Side-chain changes in a minibinder against an Lrp/AsnC family regulator

The binder covers a patch of strands and flanking helices on an Lrp/AsnC family transcriptional regulator from Mangrovicoccus, a surface with nonpolar side chains near its middle and charged ones around them. The binder has 64 residues and meets this surface with two helices and the loop between them. All structures and binding outcomes described here are computed, and none has been measured.

Target sequence: MEFDLIDRKIVARLMADATIPVGRLAAEVGLSQTPCWKRVQKLKARGVIRAHVAVVDPEAMGFALTVFATVEAPDASAAWQERFARVVAAVPEVMDAYRLAGPTHYLLRLVVRDIAGFDLAAQAIRDALPVRAIIAQFATERVKQASVLPIDTSRH

Starting binder: GDFSIEQLERKAAEYLRLIEQFEAFFAKGPKSGNMENYRQNYRAAKELYREVKALLARRRAEQQ

The two are predicted to dock like this:
Amino acid sequence: MEFDLIDRKIVARLMADATIPVGRLAAEVGLSQTPCWKRVQKLKARGVIRAHVAVVDPEAMGFALTVFATVEAPDASAAWQERFARVVAAVPEVMDAYRLAGPTHYLLRLVVRDIAGFDLAAQAIRDALPVRAIIAQFATERVKQASVLPIDTSRH
Amino acid sequence: GDFSIEQLERKAAEYLRLIEQFEAFFAKGPKSGNMENYRQNYRAAKELYREVKALLARRRAEQQ
Repeated sequence: MEFDLIDRKIVARLMADATIPVGRLAAEVGLSQTPCWKRVQKLKARGVIRAHVAVVDPEAMGFALTVFATVEAPDASAAWQERFARVVAAVPEVMDAYRLAGPTHYLLRLVVRDIAGFDLAAQAIRDALPVRAIIAQFATERVKQASVLPIDTSRH
Repeated sequence: GDFSIEQLERKAAEYLRLIEQFEAFFAKGPKSGNMENYRQNYRAAKELYREVKALLARRRAEQQ
């Protein structure tokens, strides 16, 4: 294990509530404030803790649709892959992009206001890159949404 | 398991919202390379809605 029990407890607690005051975090993990604070700074410096951000309900902000889109590349070229990364980085509705196992398939998760918003994003991708296909599946229900990793905080 | 009437009403509302989104999009007469894909999603959403409405009717009858 690269992280000791205290580091794992700190990460787990901050994933659940990043607004916890450092004094309370320290008490929960068995440290005084300064060593706890130093551990948090080290975890940030190493990139383990990447950000503190608000989690927002997209529907409350008018983003009513989640769409999963499979993109099929025309080939497995590195040039296409590099351009795809730049193109999707420029589409703000794309929340996640993954290259799937296999040579030519990618999965996008988009959050959009409506069907026209998805169609515009899909067209922007087609305009910027040759694609063999973009196939969308529109989510109807969000059955689960989790942001807390199941880190083992019970064993060294 | 058995969903409650409230759960079924929530599912129906979610399915109906998606259906209405597709109908509004189609009514504008758009051109897209994804139209058949959208029609498939629309048909699937309508089937889900029909199924949940049938379950609602059955559950409401059972409550009488």

In the starting model, the binder's first helix lays Leu18, Gln21, Phe22 and Phe25 across target Leu65, Ile115 and Phe138, while Lys11 and Arg17 form salt bridges with target Glu141 and Glu59. Its second helix presents Asn34, Asn37, Tyr38 and Asn41 to the target strand running from Ile134 to Phe138 and to the helix bearing Asp119. All changes are made in the binder, and each variant is built on and compared with the incumbent, the best design so far. The interface residues numbered 59 and above belong to the target.

N37D, in the second helix, is predicted to impair binding. Asn37 rests on target Ile135 and Ala136 and hydrogen bonds to the Ala136 backbone. Aspartate keeps that bond but loses the packing on Ala136, and binder Asn41 loses its bond to the Phe138 backbone. A charged carboxylate probably suits this strand less well than a neutral amide, which can both donate and accept hydrogen bonds.

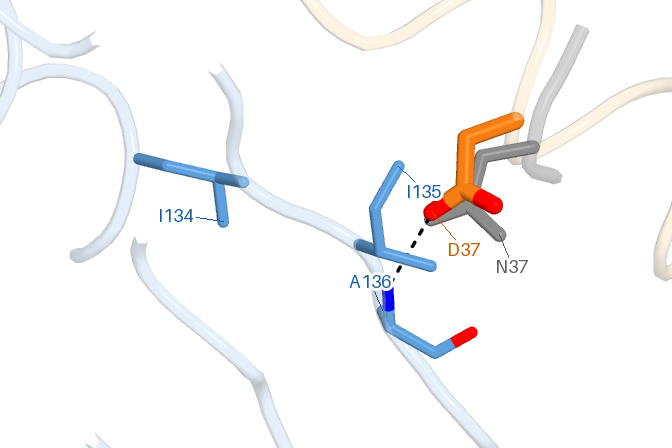
N37D beside target Ile135 and Ala136, with the old side chain gray, the new one orange and target residues blue. Throughout, dashed lines are the polar contacts of just the one model drawn; the discussion ignores those that don't recur across predictions.

F25S is predicted to be deleterious. The Phe25 ring, on the first helix, covers target Ile115, Ala116 and Asp119. Serine gives up that packing for a hydrogen bond to Asp119. The bond apparently cannot replace the nonpolar cover, even with binder Leu18 and Lys31 making new contacts nearby.

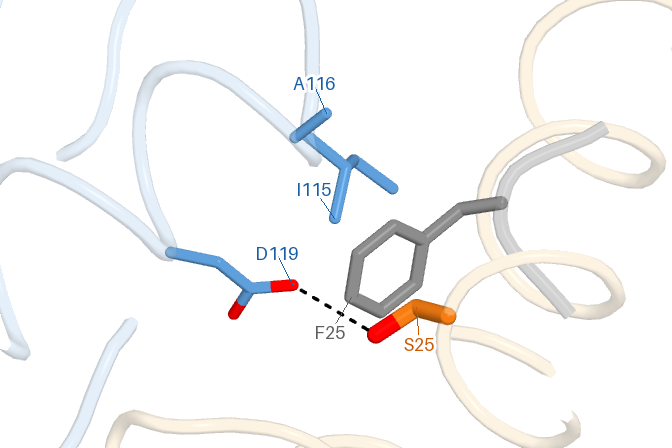
F25S with target Ile115, Ala116 and Asp119.

The pair L18I/L48G is predicted to weaken binding. Isoleucine at position 18 keeps leucine's contact with target Phe138 and adds Leu65, while glycine in the second helix removes a marginal contact with Thr140. Binder Tyr15 also loses its hold on Glu141. Both new residues favor helices less than leucine does, so either could be responsible.

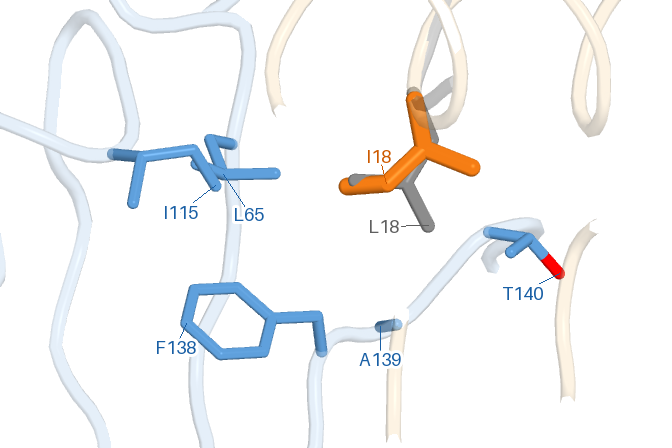
L18I among target Leu65, Phe138 and Thr140.

For K11H/F25W, the prediction is a large loss of binding. Histidine drops the Lys11 salt bridge and scarcely reaches target Glu141, although binder Arg10 takes up a bridge to it. Tryptophan lies on the same residues as Phe25, and binder Gln21 loses its bond to the Arg113 backbone. The bulkier ring may fit poorly, but its effect cannot be separated from that of losing the lysine.

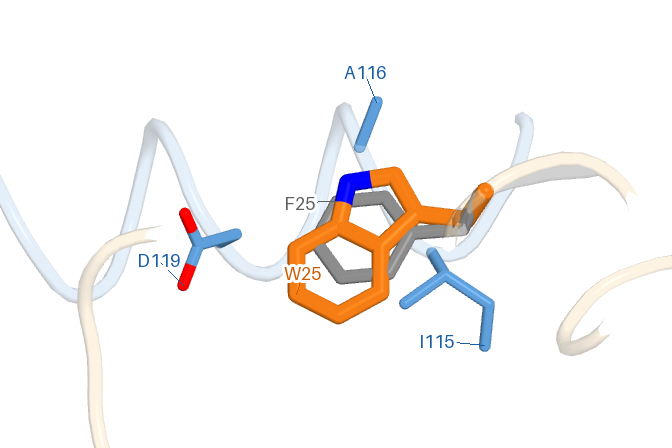
F25W over target Ile115, Ala116 and Asp119.

N37L is predicted to be strongly deleterious. Leucine is close to asparagine in size and still touches target Ala136, but it cannot hydrogen bond to the backbone and no longer contacts Ile135. Aspartate kept the bond and cost less, which suggests that this position needs a polar partner for the strand.

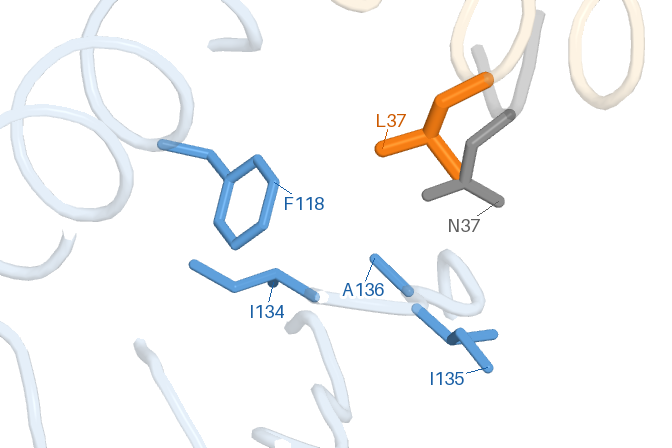
L37 of the N37L variant beside target Ile135 and Ala136.

The combination R17D/F25Y/N37I is predicted to impair binding severely. The model finds no reliable placement for this variant, so its contacts are unknown. Chemically, it puts an acid where arginine paired with target Glu59, adds a hydroxyl to the ring over Ile115, and removes the amide that bonded to Ala136. Any of these could contribute.

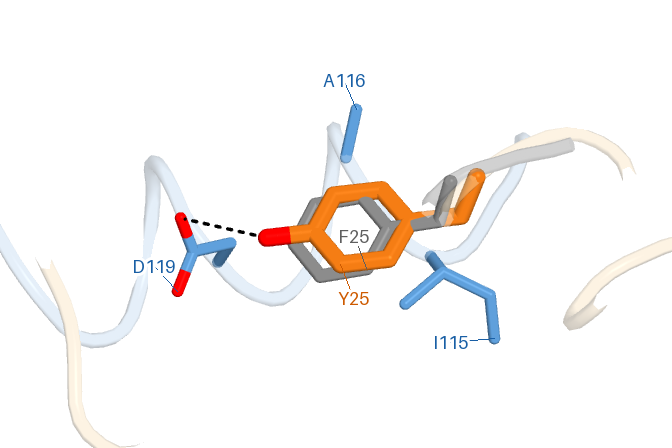
F25Y with target Ile115, Ala116 and Asp119.

G33P, in the connecting loop, is predicted to improve binding. Glycine only grazes target Arg126, whereas the proline ring packs against it. Proline also restricts the backbone and may steady the loop next to Ser32, which hydrogen bonds to target Asp119. Binder Tyr15 stops packing on Glu141 but keeps its hydrogen bond there. This variant becomes the incumbent.

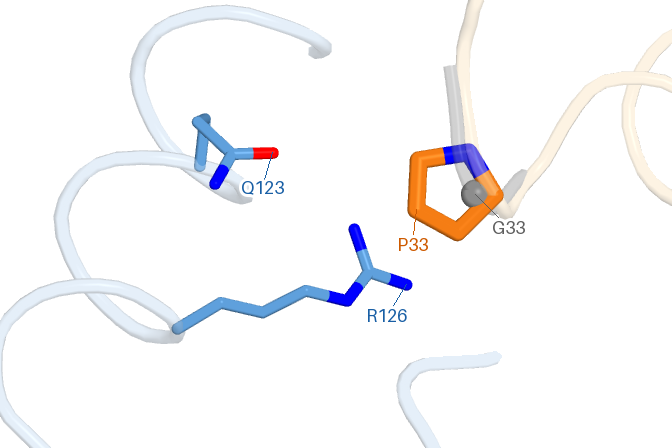
G33P near target Gln123 and Arg126.

Y15E is predicted to be deleterious. Tyr15, on the first helix, lies against target Thr140 and hydrogen bonds to Glu141; glutamate makes only slight contact with Thr140. The binder's Arg17 salt bridge to Glu59 and Asn41 bond to the Phe138 backbone also disappear. Placing another negative charge near Glu141 is a plausible cause.

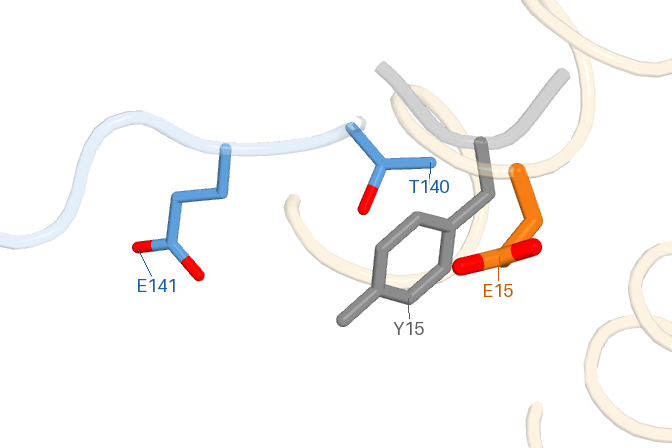
Y15E beside target Thr140 and Glu141.

With F22L/P33A, predicted binding declines. Phe22 spans target Ile115 and Phe138, but the smaller leucine reaches only Ile115, and neighboring Gln21 loses its contacts with Leu65 and the Arg113 backbone. Alanine still touches Arg126, though without proline's rigidity. The loss may come from thinner packing, a looser loop or both.

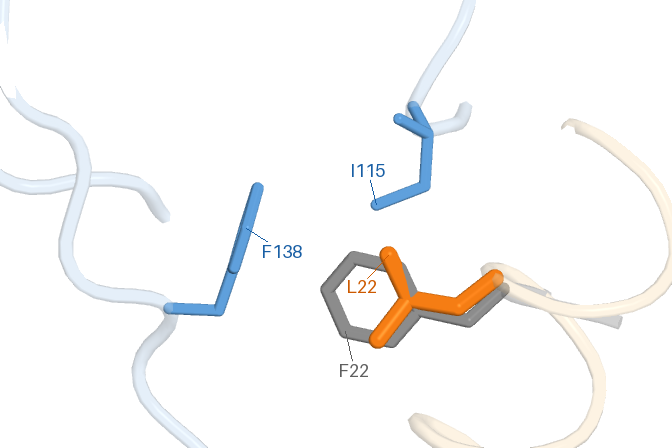
F22L with target Ile115 and Phe138.

F25M is predicted to impair binding. Methionine meets the same target residues as phenylalanine, Ile115, Ala116 and Asp119, and the only contact lost is the bond from binder Gln21 to the Arg113 backbone. The contacts explain little here, but a flexible chain may cover this helix less effectively than a flat, rigid ring.

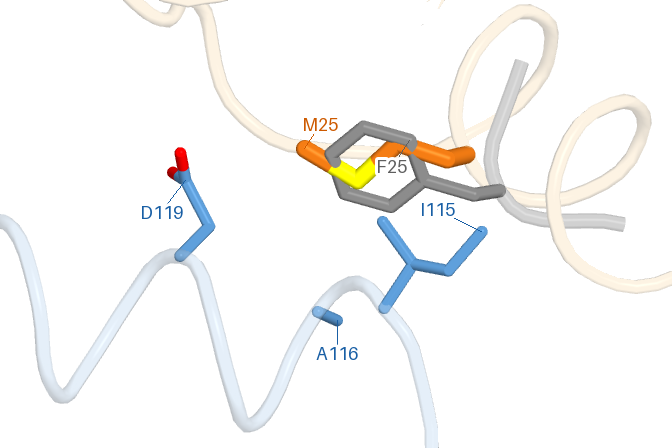
F25M against target Ile115, Ala116 and Asp119.

Y38H/L48D is predicted to be highly deleterious. Histidine reproduces the contacts of Tyr38, lying on target Ile115, Phe118, Asp119 and Phe138 and hydrogen bonding to Asp119. Aspartate loses the weak contact of Leu48 with Thr140, and the first helix sheds polar links to Glu141, Glu59 and Arg113. A smaller, more polar ring in a largely nonpolar site may be costly, as may an added acid facing an acidic rim; the pair does not distinguish them.

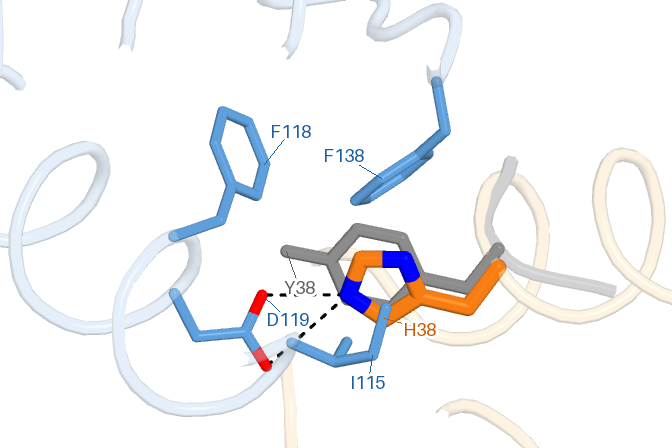
Y38H among target Ile115, Phe118, Asp119 and Phe138.

Q21H/N34M is predicted to be beneficial. Histidine retains the packing of Gln21 on target Leu65, Asp114 and Ile115, without the bond to the Arg113 backbone. At the start of the second helix, methionine exchanges the hydrogen bonds of Asn34 to Arg126 and the Ile134 backbone for packing on Phe118 and Ile134. Added nonpolar burial may outweigh the lost bonds, although neither change is tested alone. Both are carried into the new incumbent.

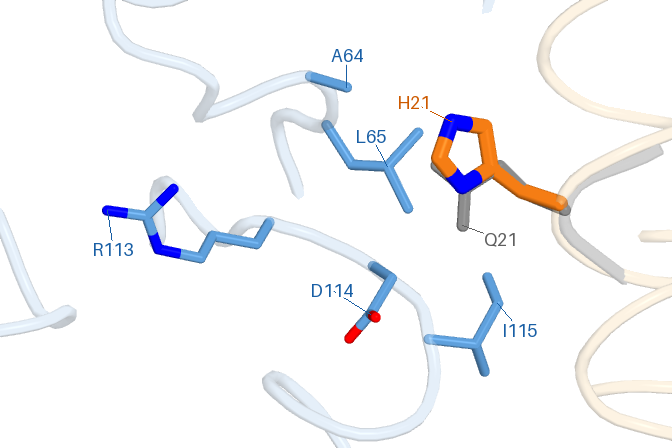
Q21H beside target Leu65, Arg113, Asp114 and Ile115.

Together, E14G/Y15A/R17K are predicted to improve binding. Glycine removes a binder acid that sat close to target Glu141. Alanine gives up the tyrosine's packing and hydrogen bond and only brushes Thr140, so that ring is dispensable in this combination. Arg17 has no stable contact in the incumbent, whereas lysine forms a salt bridge with Glu59 and a hydrogen bond to the Ala64 backbone. Better charge matching is a likely explanation, though no single change can be credited. The incumbent now takes all three.

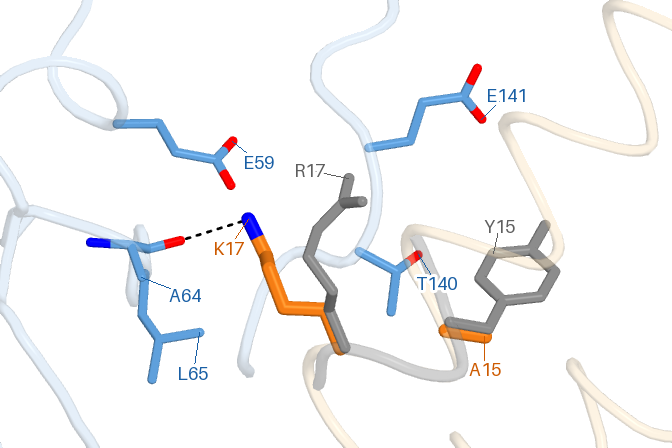
R17K and Y15A with target Glu59, Ala64, Thr140 and Glu141.

F25K is predicted to impair binding sharply, and the model no longer settles on a dependable binding position. Lysine might seem a good partner for target Asp119, but it replaces the ring that covers Ile115 and Ala116. As with serine, the result suggests that nonpolar cover matters more here than a polar partner for the acid.

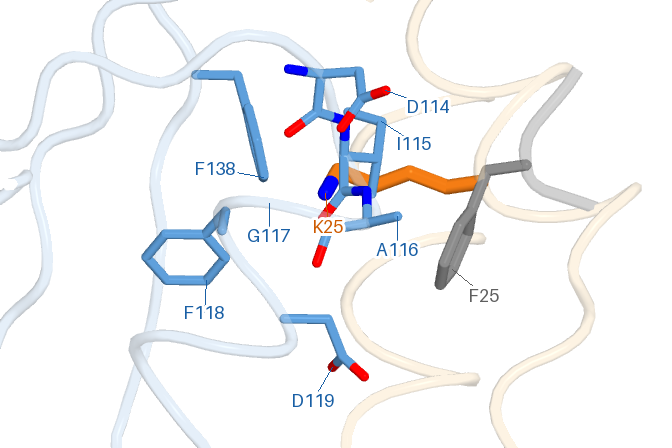
F25K, laid onto the earlier design's pose, near target Ile115, Ala116 and Asp119.

L18F is predicted to be deleterious. In the incumbent, Leu18 lies on target Phe138 and Thr140; phenylalanine keeps both and adds Leu65 and Ala139. The wider contact does not explain the decline, though the ring may be too bulky to sit comfortably between the helix and the target.

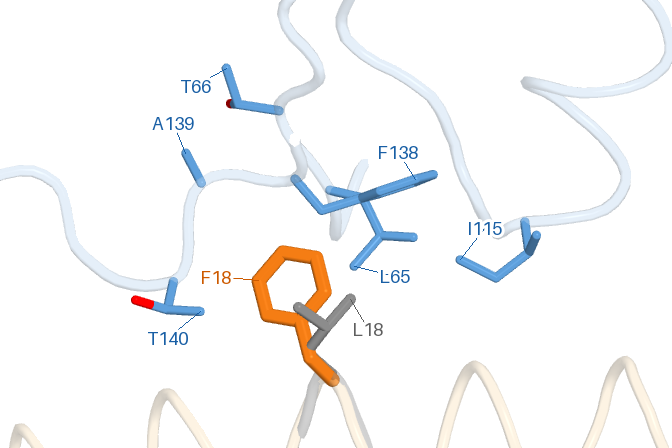
L18F among target Leu65, Phe138, Ala139 and Thr140.

For L18I/S32K/M34H, the predicted impairment is large. Isoleucine preserves the contacts of Leu18, and lysine turns the loop's hydrogen bond to target Asp119 into a salt bridge. Histidine, however, leaves the Phe118 and Ile134 site occupied by Met34 and lies on Arg126. Binder Pro33 loses Arg126, and Tyr38 loses Ile115. Disturbed packing around the loop is a plausible cause, but the individual effects are unresolved.

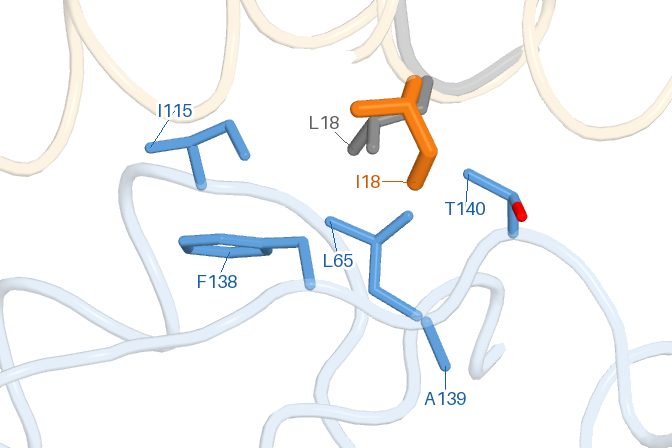
L18I beside target Phe138 and Thr140.

F22Y is predicted to impair binding. Tyrosine still spans target Ile115 and Phe138, but binder Asn41 no longer packs on Phe138. The added hydroxyl gains no hydrogen bond to the target and may crowd this nonpolar site or be costly to bury.

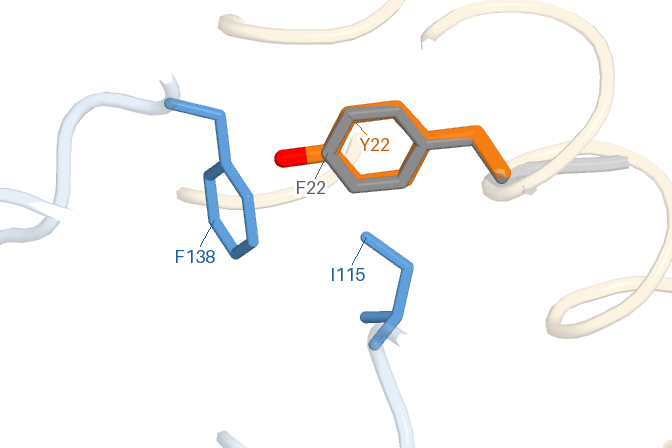
F22Y with target Ile115 and Phe138.

L48I is predicted to be neutral, and the incumbent keeps leucine. Leu48 now rests on target Thr140, which isoleucine only skims. This peripheral contact seems to matter little, at least when the replacement is nonpolar and similar in size.

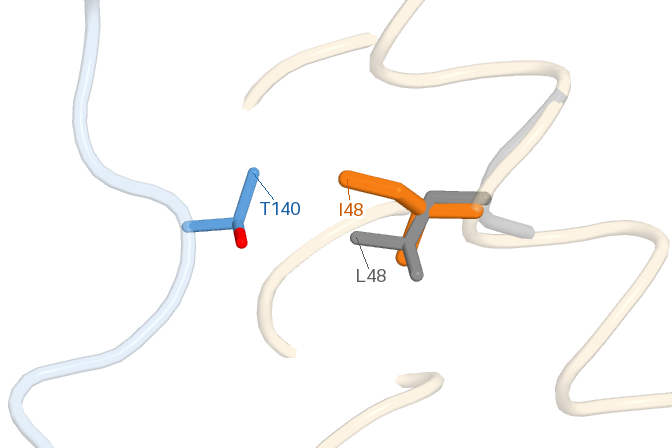
L48I next to target Thr140.

Y38N is predicted to be strongly deleterious. Asparagine keeps the hydrogen bond to target Asp119 but loses all of the tyrosine's packing on Ile115, Phe118, Asp119 and Phe138. Binder Asn37 also loses Ile135. The bond alone appears insufficient, and together with the histidine-containing variant this points to a need for a large, mostly nonpolar ring.

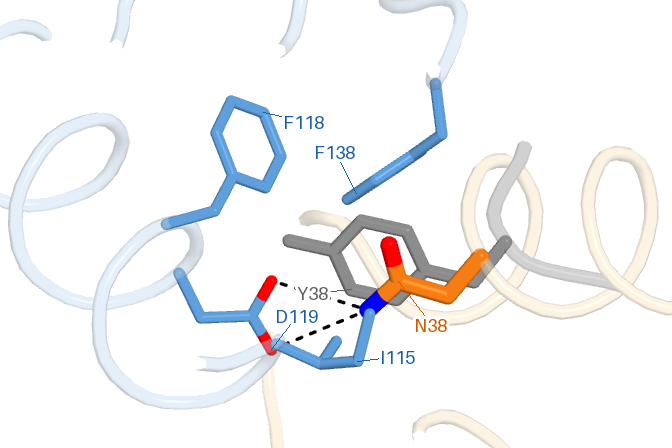
Y38N among target Ile115, Phe118, Asp119 and Phe138.

The best design overall carries E14G/Y15A/R17K/Q21H/G33P/N34M. It is predicted to bind far better than the starting design, and its interface is modelled with confidence.

Final binder: GDFSIEQLERKAAGALKLIEHFEAFFAKGPKSPMMENYRQNYRAAKELYREVKALLARRRAEQQ

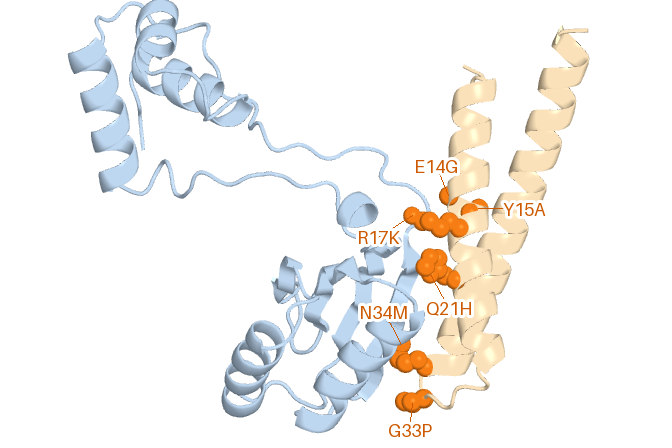
The whole final complex, with the target pale blue, the binder pale orange and side chains that differ from the start as orange spheres.

The predictions favor a binder that covers target Ile115, Phe118 and Phe138 with closely fitted nonpolar side chains. Phenylalanine is preferred at binder positions 22 and 25, leucine at 18, and tyrosine at 38, where it also bonds to Asp119. Along the target strand, the favored design keeps neutral amides, Asn37 and Asn41, bonded to the backbone of Ala136 and Phe138. In the loop it uses Ser32 to reach Asp119 and proline at 33 to meet Arg126. Met34 against Phe118 and Ile134 and His21 against Leu65 and Ile115 are supported as a pair.

At the acidic rim, the predictions favor lysines at 11 and 17 opposite target Glu141 and Glu59, with small, uncharged residues at 14 and 15, although this evidence comes mostly from combined changes. Position 48 accepts leucine or isoleucine. The predictions argue against acids near the target's glutamates, a charged or purely nonpolar residue at 37, trading the rings at 25 and 38 for polar side chains, and enlarging the residues at 18 and 22.